# Mutating a minibinder against an MTH1187 family protein

The target is an MTH1187 family thiamine-binding protein from Methanosarcinales, or possibly one domain of it.

Target sequence: MANNIITAEIQIAVLGEDNDSLSGYISSAVKALEKMNIQYQVTPMGTAIQADSIDKILDACKTAHQAILDLGVNRILTNITIDHRIKGSKEMNDKVQSVLSKL

Starting binder sequence: SKAEEEAVAKDAKEFFRGLVEFQEKRAEDVDAATDDEDKKDLARRRAFRARNGENMVDYILANVNLSEQDAKDLRSLRRQLAKFQ

The two are predicted to dock like this:
Amino acid sequence: MANNIITAEIQIAVLGEDNDSLSGYISSAVKALEKMNIQYQVTPMGTAIQADSIDKILDACKTAHQAILDLGVNRILTNITIDHRIKGSKEMNDKVQSVLSKL
Amino acid sequence: SKAEEEAVAKDAKEFFRGLVEFQEKRAEDVDAATDDEDKKDLARRRAFRARNGENMVDYILANVNLSEQDAKDLRSLRRQLAKFQ
């Protein structure tokens, strides 16, 4: 592999809690992701993640999903989009910052 | 139970209302981009995110026992998401 810029967007809809705990769900996901030494940007509607390997991307998605389950919620619906770029990319930092800043 | 179904419907509607608002705001990012490749990438991601949202609504409509009114409300939000192609 010549060059890996892998980004993902994870959207987690918590279902059936009948409360407005969105900030708590976001906080738990952020706290778990901080331990992974990855680039991420959180929005109310999802989290953008960037890493240099697919394993790190999938681990980050699993971690965010599990962190919300660990709060004791009864049902979540998770959608993950992975954009895997190998070569022909401009400078990795410039491209990543552009994608993450525009979520 | 009915209470559980109502809670699911409430949470789903709140999520997709938020997604609609988020998508409206992201149009500004597309309009502001000056690099042609960045503008195309932002527009594609915005449209794809809307499509993902529509798919999530369709999943809920197919797999959650919803009142007729709640299903109608979710279909309305789905139509709003469809505008962000």

All structures and binding effects here are computational predictions, not experimental measurements.

## Lysine in place of Glu14

With lysine in place of the binder's Glu14, the interface is predicted to bind no differently. This position on the first helix initially puts a negative charge near the target's Asp20. Lysine forms a salt bridge there and a hydrogen bond to the backbone of target Asn19. Despite the better charge match, the starting design remains the incumbent, the best so far.

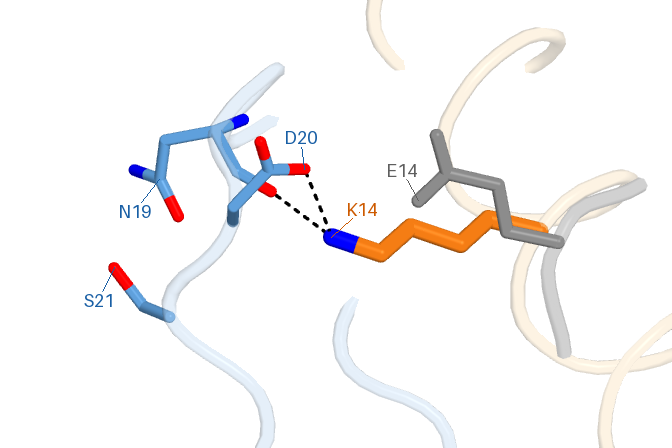
Lysine in place of Glu14 near target Asn19, Asp20 and Ser21, with the old side chain gray, the new one orange and target residues blue. These views use one predicted model apiece and draw its polar contacts as dashes; the text goes by what most predictions agree on, which may be fewer bonds.

## Arginine in place of Lys10 and Glu14

The design with arginine in place of both Lys10 and Glu14 is, as modelled, seemingly no different as a binder. Arg10 keeps the salt bridge to target Asp18 and adds packing, while Arg14 repeats lysine's contacts with target Asn19 and Asp20. Exposed salt bridges compete with water, which may explain the lack of gain. Neither mutation is kept.

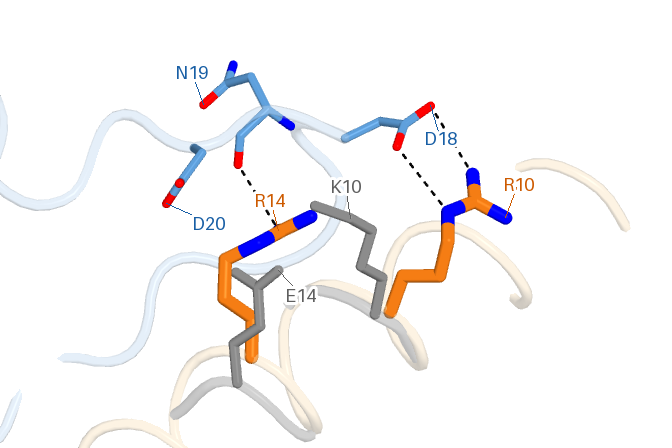
Arginine in place of Lys10 and Glu14, beside target Asp18, Asn19 and Asp20.

## Asparagine in place of Arg26, histidine in place of Arg44

With asparagine in place of Arg26 and histidine in place of Arg44, the binder is expected to hold on about as tightly as the incumbent. Arg26 packs against target Leu103 and hydrogen-bonds to its backbone, whereas asparagine only grazes that region. On the second helix, histidine gives up a marginal contact with target Asp83. Both arginines look dispensable, but the incumbent stands.

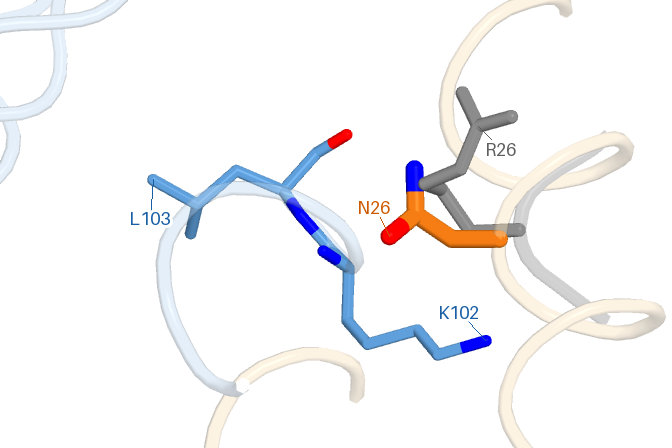
Asparagine in place of Arg26, near target Lys102 and Leu103.

## Proline in place of Ala12, glycine in place of Asp29

For proline in place of Ala12 with glycine in place of Asp29, predicted affinity falls. Originally Ala12 brushes target Leu15 and Asp29 rests against target Lys102; the mutant cannot be placed reliably. Proline and glycine both tend to destabilize helices, so damage to the first helix is plausible. The pair is dropped.

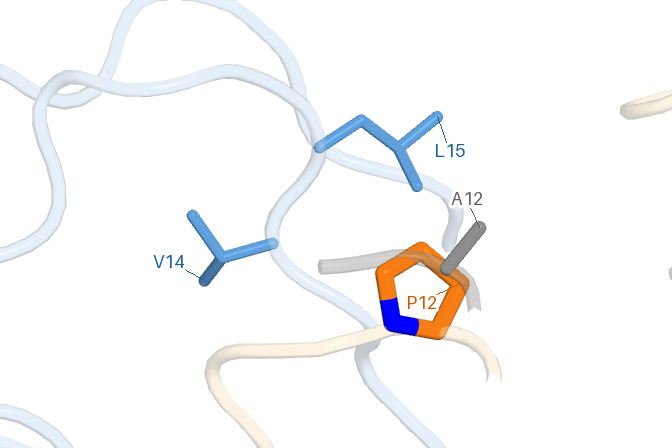
Proline in place of Ala12, near target Val14 and Leu15.

## Valine in place of Ala12, histidine in place of Phe15

Valine in place of Ala12 and histidine in place of Phe15 give a computed affinity that is compromised, and are discarded. The binding geometry is again uncertain. Phe15 lies against target Ala13 and Met45, a nonpolar patch that may suit polar histidine poorly. Branched valine could also crowd the helix or favor it less than alanine does.

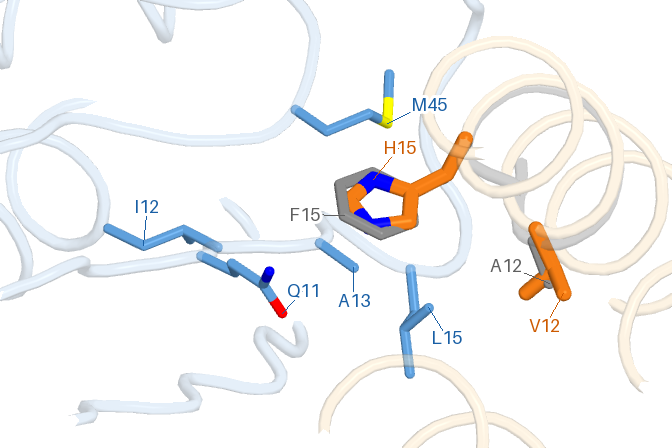
Histidine in place of Phe15 and valine in place of Ala12, with target Ala13, Leu15 and Met45 among the neighbors.

## Lysine in place of Gly18, threonine in place of Arg26

With lysine in place of Gly18 and threonine in place of Arg26, the interface is predicted to bind about the same. Glycine scarcely reaches target Met45, while lysine packs against both Met45 and Leu22 of the target. Threonine loses the hold on target Leu103. The effects may cancel or both be small, and the incumbent stays.

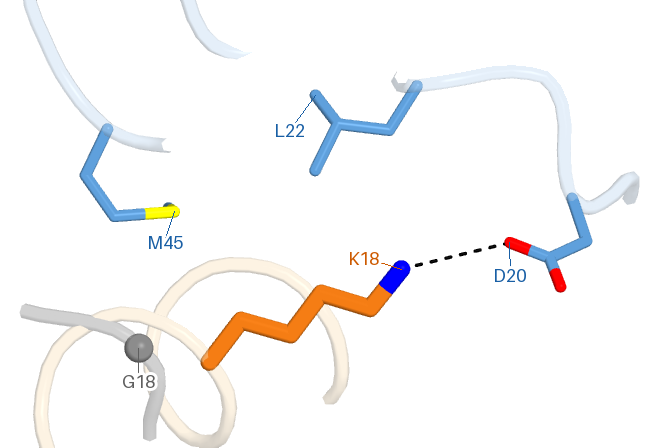
Lysine in place of Gly18, near target Asp20, Leu22 and Met45.

## Asparagine in place of Asp29

Modelled in the complex, the design with asparagine in place of Asp29 seems neither stronger nor weaker. Packing against target Lys102 gives way to a hydrogen bond with its backbone. The negative charge appears unnecessary here, though the mutation earns no place.

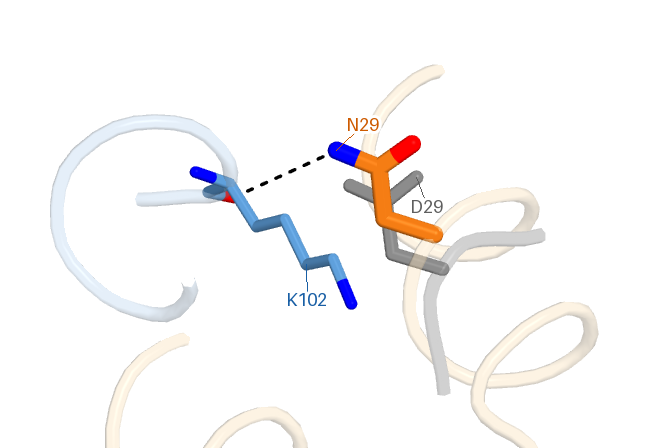
Asparagine in place of Asp29, beside target Lys102.

## Tyrosine in place of Glu14, alanine in place of Asp29

With tyrosine in place of Glu14 and alanine in place of Asp29, the binder's predicted grip is about as tight as the incumbent's. Tyrosine removes the like-charge pairing, packs against target Asp20 and Leu22, and hydrogen-bonds to the Asp20 backbone. Alanine lets go of target Lys102. Once more, extra contacts at position 14 bring no net gain, and neither mutation is retained.

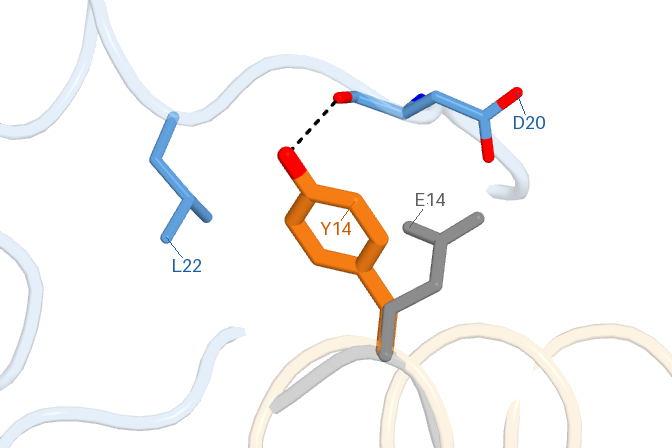
Tyrosine in place of Glu14, near target Asp20 and Leu22.

## Leucine in place of Val8, phenylalanine in place of Arg49

For leucine in place of Val8 with phenylalanine in place of Arg49, computed affinity falls, and the incumbent is unchanged. No dependable model of the complex emerges. Val8 normally packs against target Leu15, and Arg49 forms a salt bridge with Glu9 on a target strand. Phenylalanine cannot balance that charge, a plausible cause, although leucine may also fit badly.

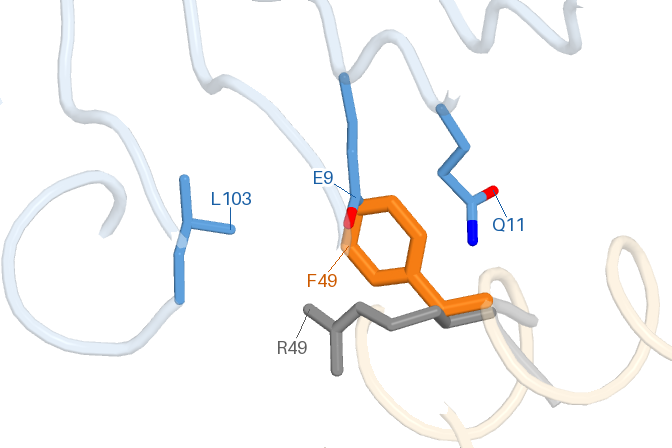
Phenylalanine in place of Arg49, overlaid on the earlier design's pose, near target Glu9, Gln11 and Leu103.

## Leucine in place of Ala7

Leucine in place of Ala7 gives a predicted affinity that is improved. From early in the first helix, alanine reaches only target Gly16; leucine extends along that loop to Glu17 and Asp18. The larger nonpolar side chain probably helps by covering more surface, even as the binder's Arg26 loses its hydrogen bond to target Leu103. This design becomes the incumbent.

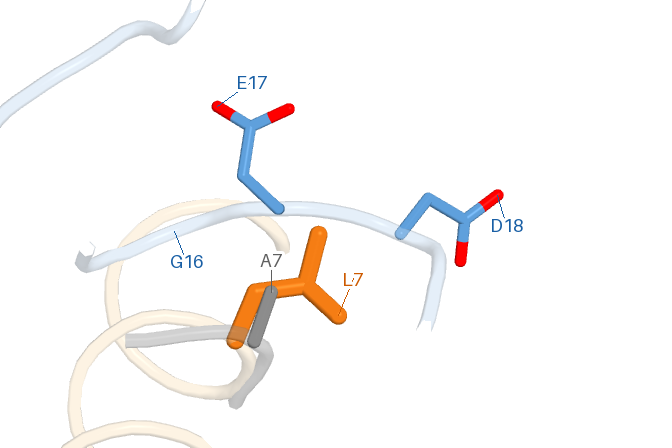
Leucine in place of Ala7, against target Gly16, Glu17 and Asp18.

## Glutamate in place of Gly18, methionine in place of Ala33

With glutamate in place of Gly18 and methionine in place of Ala33, the interface is predicted to bind better. Glutamate packs against target Met45, which glycine hardly reached, and may also steady the helix. Methionine, in the loop between the helices, makes a new contact with target Lys102. The binder's Arg45 also gains a hydrogen bond to target Thr7. The credit cannot be divided, and both mutations join Leu7 in the incumbent.

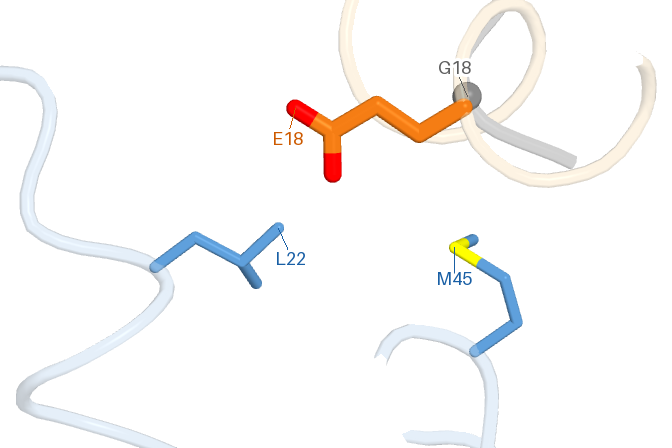
Glutamate in place of Gly18, near target Leu22 and Met45.

## Valine in place of Arg46

The modelled design with valine in place of Arg46 is seemingly a far weaker binder, and is set aside. Arginine only skims target Leu103 and valine makes no lasting contact, so local contacts do not explain the size of the loss. Elsewhere, the binder's Leu7 leaves target Asp18 and its Asp38 leaves target Val99. Valine may disturb the second helix and shift the whole binder.

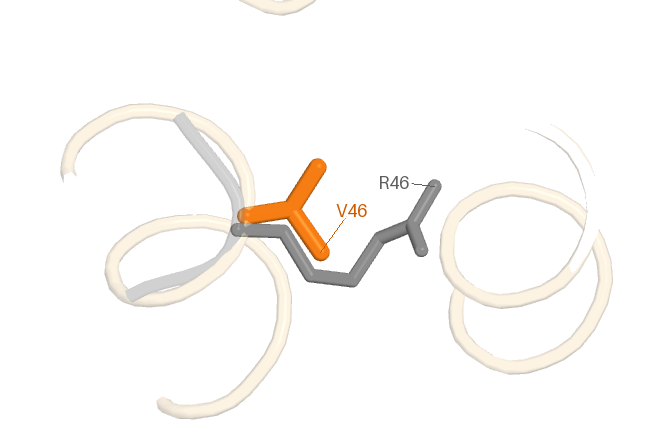
Valine in place of Arg46, with the old binder overlaid on the new pose and no target residue close enough to draw.

## Lysine in place of Glu14, in the current incumbent

With lysine in place of Glu14, the binder is expected to hold on far more loosely than the incumbent. This time lysine packs against target Leu22 and forms no salt bridge with target Asp20. The binder's distant Asp38 and Leu42 also lose packing around target Val99, Lys102 and Leu103. A mutation that was neutral earlier can thus be costly among different neighbors. Glu14 stays.

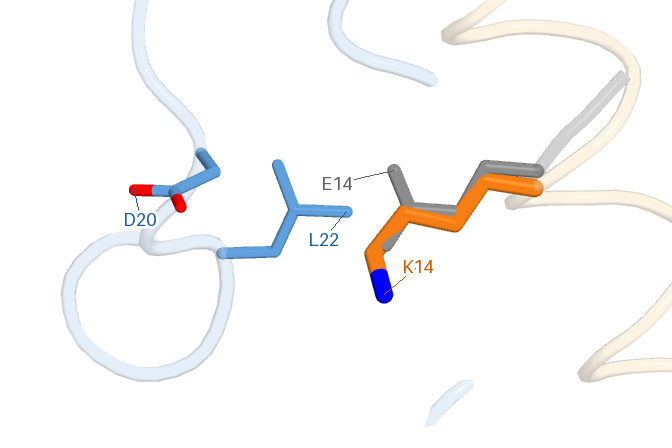
Lysine in place of Glu14, near target Asp20 and Leu22.

## Aspartate in place of Glu18, tyrosine in place of Arg49

For aspartate in place of the binder's Glu18 with tyrosine in place of Arg49, predicted affinity falls steeply. The shorter aspartate only grazes target Met45. Tyrosine hydrogen-bonds to target Glu9 but loses arginine's salt bridge, along with its packing and backbone hydrogen bond at target Leu103. Either change could be responsible, and both are dropped.

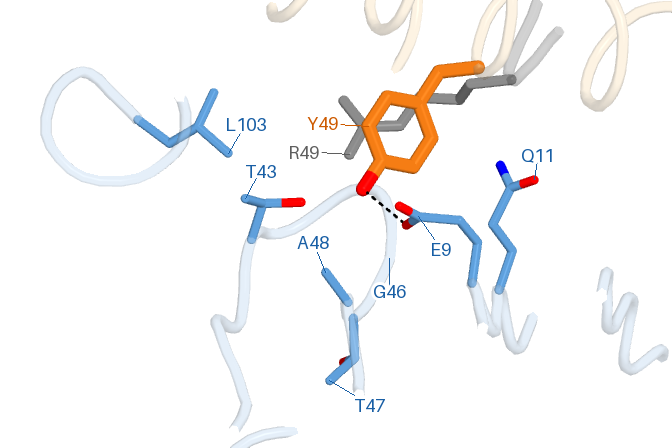
Tyrosine in place of Arg49, with target Glu9, Gln11, Thr43 and Leu103 among the surrounding residues.

## Leucine in place of Phe22, arginine in place of Met56

Leucine in place of Phe22 and arginine in place of Met56 give a computed affinity that is severely compromised, so neither is kept. In the incumbent, Phe22 covers target Thr43, Pro44 and Met45, while Met56 lies on target Leu77 and Asn79. The mutant has no trustworthy placement. Losing the ring or pushing a charge against nonpolar strand surface could each account for this.

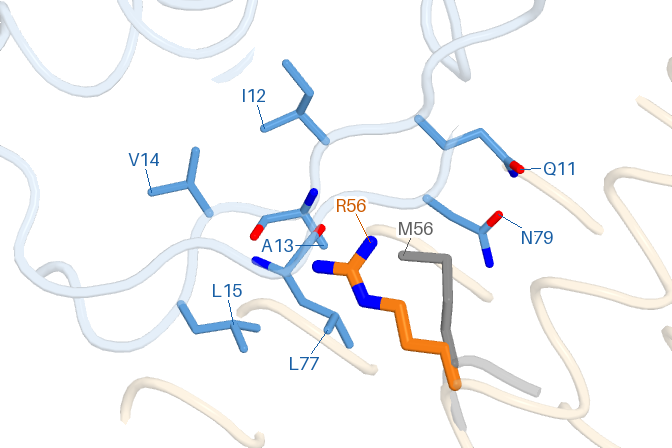
Arginine in place of Met56, overlaid on the earlier design's pose, near target Gln11, Ala13, Leu77 and Asn79.

## Tyrosine in place of Phe22, glycine in place of Met56

With tyrosine in place of Phe22 and glycine in place of Met56, the interface is predicted to bind far worse, and its geometry is unresolved. Tyrosine keeps the ring but must accommodate a hydroxyl. Glycine removes the side chain covering target Leu77 and may loosen the helix. Their effects cannot be separated, and the incumbent stands.

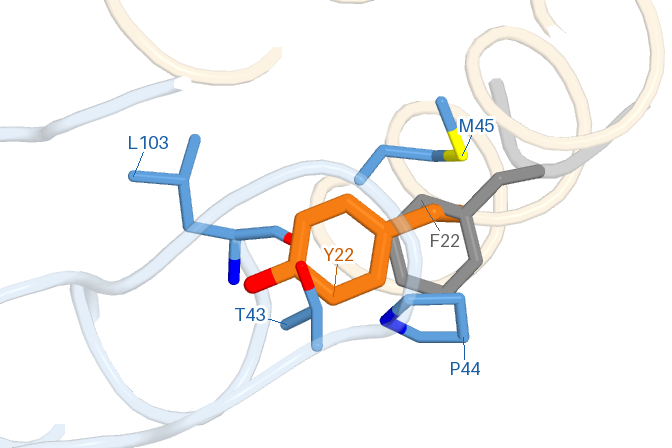
Tyrosine in place of Phe22, overlaid on the earlier design's pose, near target Thr43, Pro44, Met45 and Leu103.

## Tyrosine in place of Phe15, leucine in place of Arg44

The modelled design with tyrosine in place of Phe15 and leucine in place of Arg44 is seemingly a stronger binder. Tyrosine preserves the ring's packing on target Ile12, Ala13 and Met45 and adds a hydrogen bond to the Met45 backbone. The binder's Asn52 also gains a hydrogen bond to target Gln11. Neither residue at position 44 contacts the target steadily, so tyrosine is the likelier contributor, though it is not tested alone. Both enter the incumbent.

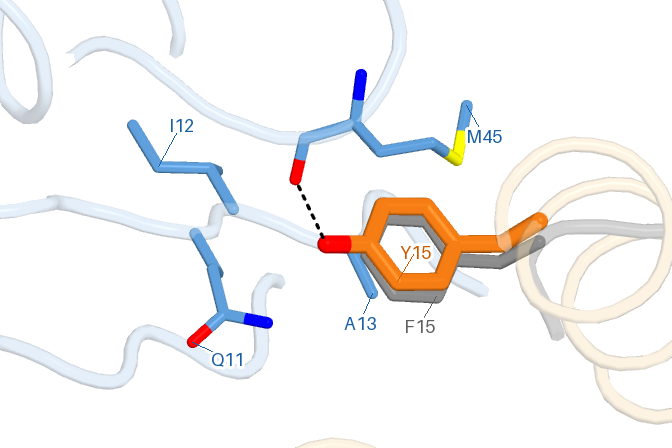
Tyrosine in place of Phe15, near target Gln11, Ile12, Ala13 and Met45.

## Leucine in place of Arg26, serine in place of Asp41

With leucine in place of Arg26 and serine in place of Asp41, the binder's predicted hold is far looser than the incumbent's. Leucine gives up only faint contacts around target Leu103, but serine loses the salt bridge to target Arg85. The binder's Arg45 also loses its bridge to target Asp83, and its Tyr15 the hydrogen bond to target Met45. Earlier tolerance at position 26 points tentatively to serine as the cause. The pair is discarded.

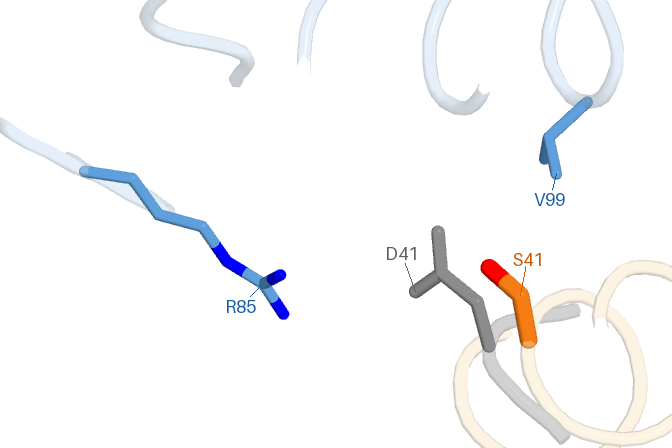
Serine in place of Asp41, near target Arg85 and Val99.

## What this target wants from a binder

The best design carries Leu7, Tyr15, Glu18, Met33 and Leu44. It is predicted to bind far better than the start, with a confidently modelled interface.

Final binder sequence: SKAEEELVAKDAKEYFRELVEFQEKRAEDVDAMTDDEDKKDLALRRAFRARNGENMVDYILANVNLSEQDAKDLRSLRRQLAKFQ

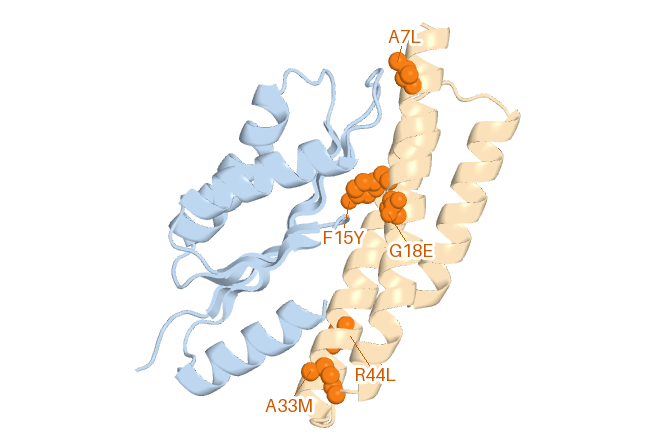
The final complex, with the target pale blue, the binder pale orange and side chains that differ from the start as orange spheres.

On the first helix, the predictions favor leucine at position 7, covering the target's Gly16 to Asp18 loop; this is the only gain traced to a single mutation. Around target Met45, they favor tyrosine at binder position 15, glutamate at 18 and the original Phe22. Loop residue Met33 adds packing against target Lys102.

On the second helix, they favor retaining complementary charges: binder Asp41 with target Arg85, binder Arg45 with target Asp83, and binder Arg49 with target Glu9. Nonpolar Met56, Tyr59 and Ile60 of the binder cover target Leu77. Much of this evidence comes from paired mutations or modelled contacts alone.

The predictions argue against valine at position 46 and, in the improved binder, lysine at 14. More tentatively, they disfavor proline or valine at 12, aromatic rings at 49, and arginine or glycine at 56. Across these models, keeping the helices and salt bridges intact while extending packing is the favored approach.